Editing a minibinder against a cystatin domain

The target is a cystatin domain-containing protein from Tetrapoda.

Target sequence: MMTCGGLGGSQTADSEVQGICDQMKGEFLKQSGVNASVFKAIEYKTQVVAGTNYFIKVHLGGDKYAHIRVYQSLPHAGSKLRLDRFQVDKTKDDKVDHF

Starting minibinder: MSEEEIIEIVEDYFSENPEFSNDPKLLVRIVFNIVKEVIKKSGGDRSALIFLRDFLLLALEHIEKNSPKERKKYIKKEIKFLKKFLKNLA

Predicted starting complex, target first:
Amino acid sequence: MMTCGGLGGSQTADSEVQGICDQMKGEFLKQSGVNASVFKAIEYKTQVVAGTNYFIKVHLGGDKYAHIRVYQSLPHAGSKLRLDRFQVDKTKDDKVDHF
Amino acid sequence: MSEEEIIEIVEDYFSENPEFSNDPKLLVRIVFNIVKEVIKKSGGDRSALIFLRDFLLLALEHIEKNSPKERKKYIKKEIKFLKKFLKNLA
């Protein structure tokens, strides 16, 4: 299913994407003010830029979900991660998409 | 002007305008705006422009290589044009 030009299809999160989430957890919790007992990546989409944007659906515990956008720089720039945007108050049924 | 500053400018422009994946003309505009900003901030310094050229060429190769198959057809012309433009930058 094509959602937006340049966006890949939804993918089930793996250990690599969970690692990205783990590195962003502190900043996400600080900026969002959300209280979370869990921070588990569920699914994601990618978008190619001058690096890669990851749009990740994250389970926060119970019925609470968030979507986060994380930029990963090119290897030549150190493959650094940056938390760019997020959406709180998402549900189990909300599919991650471009934002 | 440091290499790190140039990288941040490039990354910020692309990250703030991810729609370029749906709009090849936006890709061209992003690159032109980046070049304009680096020229302004560096005073046209040759070392800064050489680094910018090389880094943008790598970014364009990443975009071309890793874009969905459907997008590759659309952006190929713009990337070819931008590569030629960048090679003449410095």
């Amino acid at each position: 299913m094509m959602t937006c030009g340049g966006l890949g299809g939804s993918q089930t999160a793996d250990s690599e994407v969970q690692g990205i989430c783990d590195q962003m957890k502190g900043e996400f919790l600080k900026q969002s003010g959300v209280n979370a007992s869990v921070f588990k990546a569920i699914e994601y989409k990618t978008q190619v830029v001058a690096g890669t944007n990851y749009f990740i659906k994250v389970h926060l515990g119970g019925d609470k979900y968030a979507h986060i956008r994380v930029y990963q720089s090119l290897p030549h720039a150190g493959s650094k991660l940056r938390l760019d945007r997020f959406q709180v108050d998402k549900t189990k049924d909300d599919k991650v998409d471009h934002f | 002007m440091s290499e790190e500053e140039i990288i941040e400018i490039v990354e910020d422009y692309f990250s703030e305008n991810p729609e370029f994946s749906n709009d090849p003309k936006l890709l061209v505009r992003i690159v032109f705006n980046i070049v304009k900003e680096v020229i302004k901030k560096s005073g046209g310094d040759r070392s800064a422009l050489i680094f910018l050229r090389d880094f943008l060429l790598l970014a364009l190769e990443h975009i071309e290589k890793n874009s969905p198959k459907e997008r590759k057809k659309y952006i190929k012309k713009e990337i070819k044009f931008l590569k030629k433009f960048l090679k003449n930058l410095a």

None of these binders has been made or tested, so every structure and binding effect is a computed prediction.

1. The first edit is P18→D, in a binder loop. The starting design has no reliable placement on the target, so we cannot say what the proline touches. Scoring the edit suggests better predicted binding, and it is kept. D18 forms a salt bridge with target R69, a backbone hydrogen bond to Q47 and a hydrogen bond to H98, and it rests against the latter two. A negative charge facing the arginine probably helps anchor the binder, and aspartate also has the backbone NH that proline lacks.

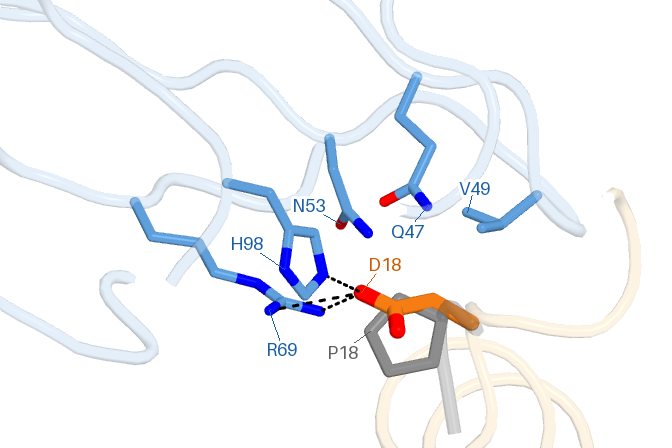
P18→D, with the old side chain in gray, the new one in orange, and target residues including Q47, R69 and H98 in blue. Here and below, any dashes link polar atoms that lie close in one sampled model; the description keeps to bonds found in a majority of the models.

2. S15→Q changes a serine in binder helix 1 that only grazes target R69, R82 and D84. In the predictions, it appears to boost binding greatly, and it joins D18 in the best design so far. Q15 hydrogen-bonds to target N53 and D84 and lies against Y71. The likely reason is reach: glutamine carries a donor and an acceptor out to polar groups that serine is too short to engage.

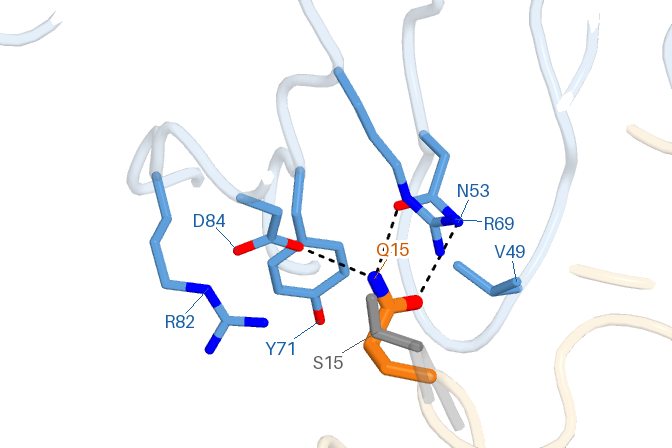
S15→Q among target N53, R69, Y71, R82 and D84.

3. N22→S shortens a binder loop residue that brushes target G5 and G6. The variant shows essentially unchanged predicted binding, so N22 stays. The serine makes only faint contact with G5, which suggests that neither side chain contributes much beside these glycines.

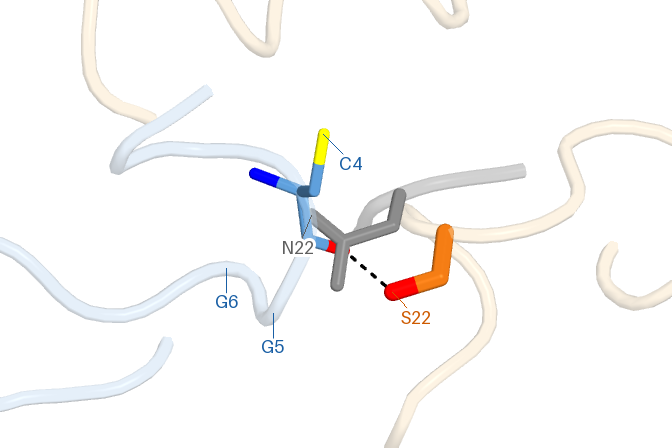
N22→S near target C4, G5 and G6.

4. Next comes L27→F + S67→L. Binder L27, in helix 2, has no lasting contact with the target, while S67, in a loop, skims target V48. With both edits present, the binder's hold is predicted to tighten, and both are carried forward. F27 still makes no consistent contact, but L67 settles against V48. Elsewhere, binder Q15 and D18 gain hydrogen bonds to target R69 and Q47 respectively, while binder A59 loses contact with target A50. Covering a hydrophobic valine with leucine is a plausible benefit, though neither edit can take the credit alone.

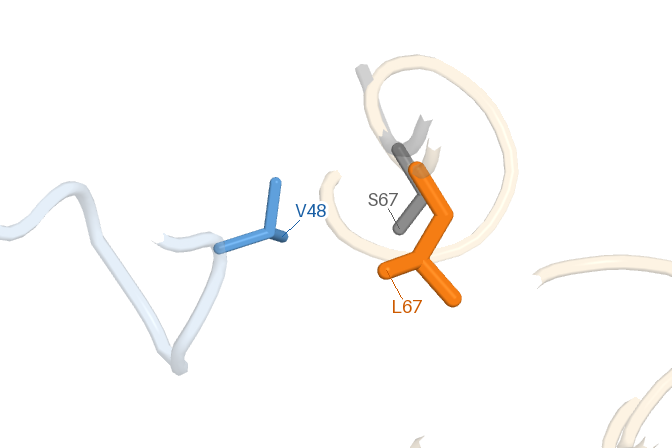
S67→L beside target V48.

5. R71→E reverses a charge in binder helix 4, where the arginine lightly touches target C4 and G6. This design is expected to roughly equal the best design so far in binding, and it is set aside. E71 lies against target G5 and hydrogen-bonds to the backbone of G6, while binder Q15 loses its bond to target D84. The gain and loss may cancel, or both may be minor.

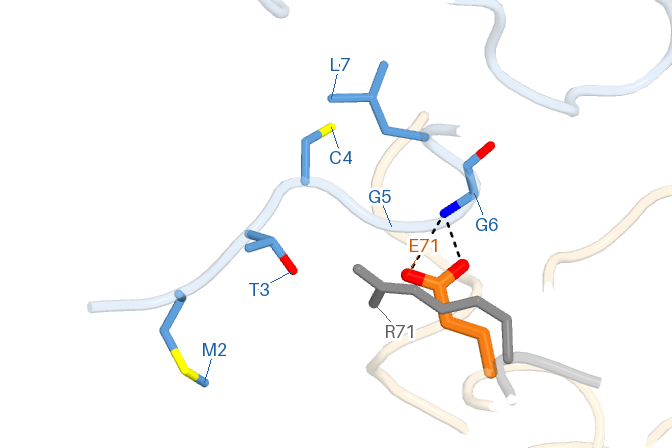
R71→E alongside the target stretch from M2 to L7.

6. F55→M replaces an aromatic ring in binder helix 3 that rests on target L74 and A77. Modelling the edit suggests poorer binding, so F55 stays. Methionine only brushes target L74, H76 and A77. Binder Q15 loses its bond to target D84, and D18 loses its backbone bond to Q47 and its salt bridge with R69, although binder A59 and H62 gain contacts. A flexible chain probably covers this hydrophobic patch less well than a broad ring.

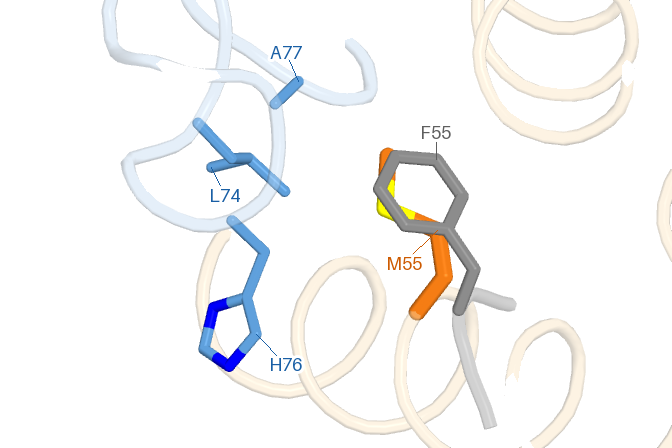
F55→M with target L74, H76 and A77.

7. F55→Y adds a hydroxyl to that same binder ring over target L74 and A77. The edit appears neutral for computed binding and is not adopted. Tyrosine preserves both contacts. Binder D18 and A59 gain packing against target H98 and A50 respectively, while Q15 loses its bond to target R69. The ring seems to be what counts, with the hydroxyl adding no clear benefit.

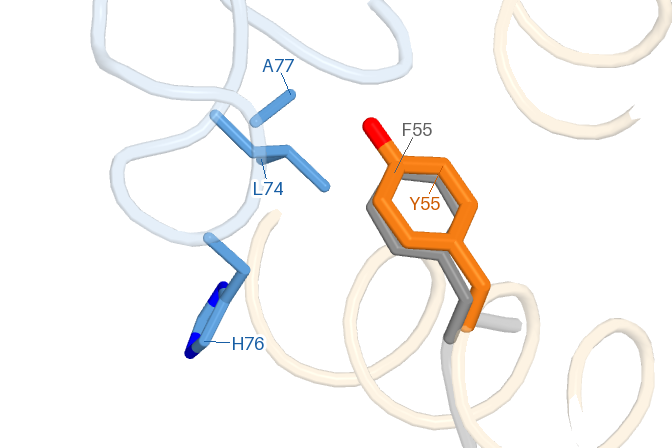
F55→Y with target L74, H76 and A77.

8. E4→R reverses a charge early in binder helix 1, where the glutamate just reaches target K80. The variant shows about the same predicted binding, and E4 remains. The arginine puts a positive charge close to the positive lysine, which would normally be unfavorable. Perhaps water and the flexibility of both side chains soften the repulsion.

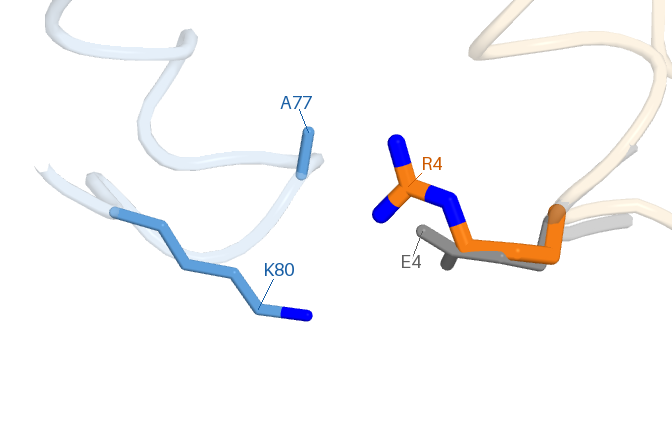
E4→R near target A77 and K80.

9. V10→W + S21→Y introduces two large aromatics. Binder V10, in helix 1, grazes target A50, and S21, in a loop, grazes G5 and G6. With this pair in place, the binder's hold is predicted to loosen sharply, and both edits are dropped. W10 presses on target A50 and L74 and hydrogen-bonds to the A50 backbone, while Y21 meets V48 and bonds to the V49 backbone. The binder shifts, however, and despite some added packing elsewhere, its Q15 loses contact with target N53, R69 and Y71. The extra bulk probably displaces a better arrangement, but either edit or both could be responsible.

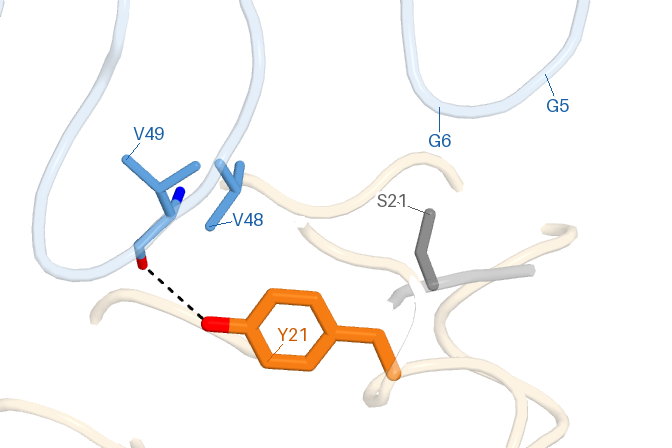
S21→Y with target G5, G6, V48 and V49.

10. H62→F alters a histidine in binder helix 3 that sits against target G51 and L74 and hydrogen-bonds to the G51 backbone. Given this edit, binding is expected to match that of the best design so far, which keeps H62. Phenylalanine cannot make the hydrogen bond, but it touches target V48 and P75 as well as G51 and L74. Broader nonpolar contact may make up for the missing bond.

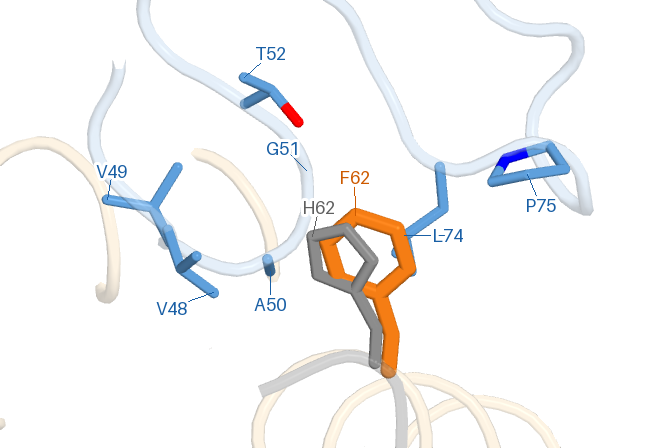
H62→F among target V48, G51, L74 and P75.

11. L58→E puts a charge in binder helix 3, where leucine leans on target H76. Scoring it suggests little change in predicted binding, so L58 stays. E58 contacts target L74 and H76 and hydrogen-bonds to both the backbone and side chain of H76. Binder F14, F55 and A59 also gain packing. Meanwhile, Q15 loses its bond to target D84, and D18 loses its backbone bond to target Q47 and its salt bridge with R69. This looks like an even trade between two parts of the interface.

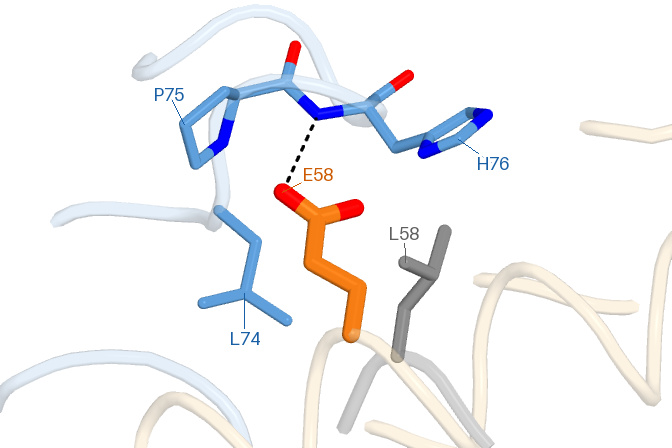
L58→E beside target L74, P75 and H76.

12. E11→W replaces a glutamate in binder helix 1 that lies against target Y71 and hydrogen-bonds to it. In the predictions, the edit appears to compromise binding severely, and it is discarded. The binder moves, leaving W11 against target G6 and V48 instead. Binder Q15 and D18 lose hydrogen bonds to target R69 and Q47 respectively. Tryptophan probably neither fits the glutamate's space nor replaces it as a hydrogen-bond acceptor.

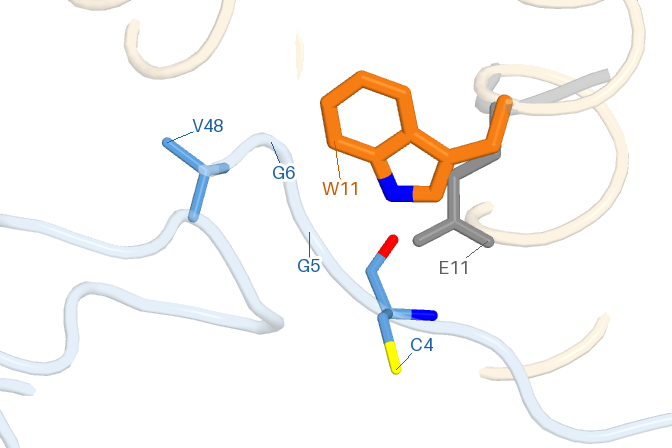
E11→W with target C4, G5, G6 and V48, the old binder overlaid on the new pose.

13. N66→E changes a residue in binder helix 3 that rests on target V48. The variant shows much the same modelled binding and is not carried forward. E66 keeps the V48 contact, while binder Q15 loses its bond to target D84. Valine's side chain offers nothing for a charge to pair with, so the two residues likely supply similar surface contact.

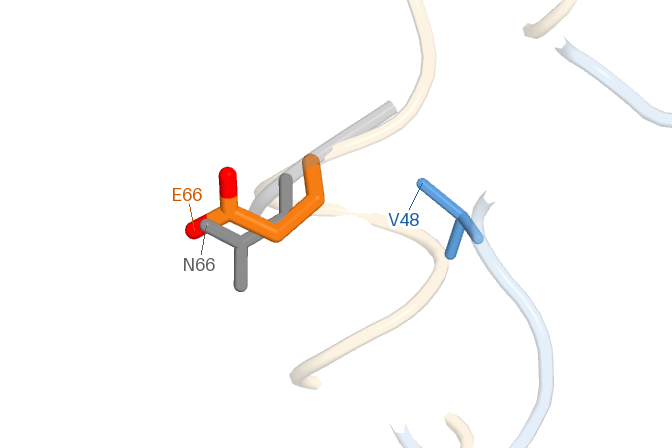
N66→E beside target V48.

14. F55→L returns to the binder ring that covers target L74 and A77. With leucine there, the binder's hold is predicted to loosen, so F55 is retained. L55 sits against target H76 instead, and binder Q15 and D18 lose the same bonds as with methionine. Taken together, the variants at this position suggest that hydrophobicity alone is insufficient, and that it takes an aromatic ring to span the patch.

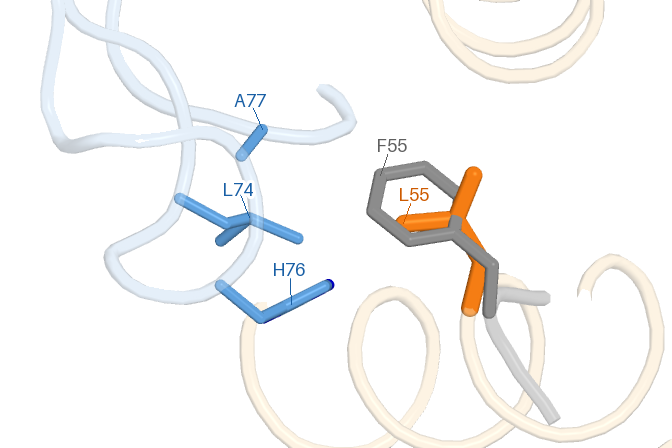
F55→L with target L74, H76 and A77.

15. F20→M + L67→F changes two binder loop residues, which contact target V49 and V48 respectively. The design is expected to bind about as well as the best design so far, and neither edit is kept. M20 has no lasting target contact, whereas F67 reaches G5 and G6 as well as V48. Binder A59 and H62 gain packing, while Q15 and D18 lose hydrogen bonds to target D84 and Q47 respectively. The edits may offset each other, but their separate effects are unknown.

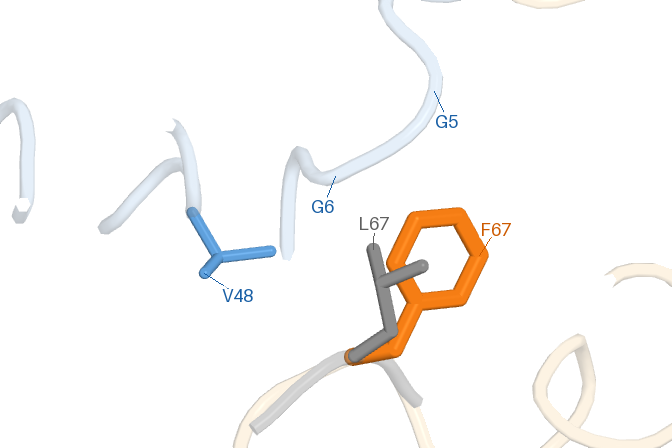
L67→F with target G5, G6 and V48.

16. E4→D shortens the glutamate in binder helix 1 that grazes target K80. It appears neutral for predicted binding, and E4 stays. The aspartate makes no consistent contact with the target. Together with the arginine variant, this suggests that position 4 contributes little.

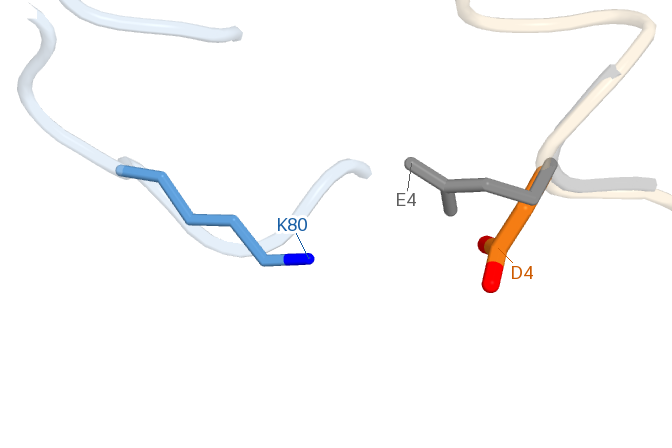
E4→D near target K80.

The best design overall is design 4, which carries S15→Q + P18→D + L27→F + S67→L. It is predicted to bind far better than the start, and its interface is modelled with confidence.

Final sequence: MSEEEIIEIVEDYFQENDEFSNDPKLFVRIVFNIVKEVIKKSGGDRSALIFLRDFLLLALEHIEKNLPKERKKYIKKEIKFLKKFLKNLA

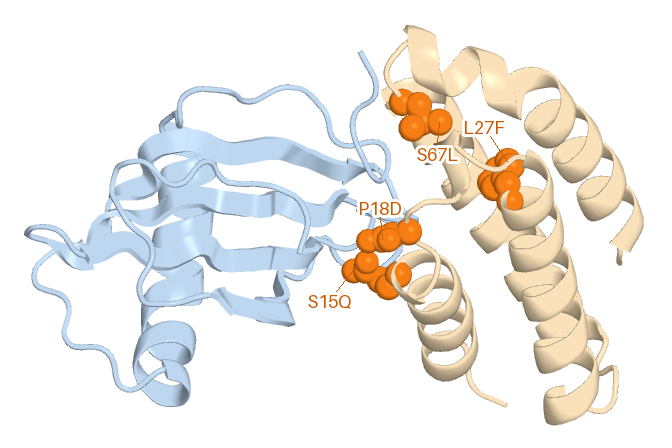
The whole final complex, with the target in pale blue, the binder in pale orange and the side chains that differ from the start as orange spheres.

The predictions favor a binder that serves two kinds of surface on this target. The first is polar and lies mostly on its strands. Binder position 15 suits a glutamine, long enough to hydrogen-bond to target N53, R69 and D84. Position 18 suits an aspartate that pairs with target R69 and bonds to Q47 and H98, and position 11 suits a glutamate facing target Y71.

The second surface is largely nonpolar. Here the predictions favor an aromatic ring, phenylalanine or tyrosine, at binder position 55 over target L74 and A77. Binder F14, F20, I63 and L67 supply hydrophobic cover for target V48, V49 and A50, though their individual contributions are not isolated. Binder positions 58, 62 and 66 also touch the target but each tolerates a change of chemistry, and the edits at 4, 22 and 71 make little difference.

The predictions argue against methionine or leucine at binder position 55, tryptophan at 11, and large aromatics at 10 and 21 together. New contacts alone do not ensure better predicted binding, especially when added bulk moves the binder and disturbs the hydrogen bonds around its Q15.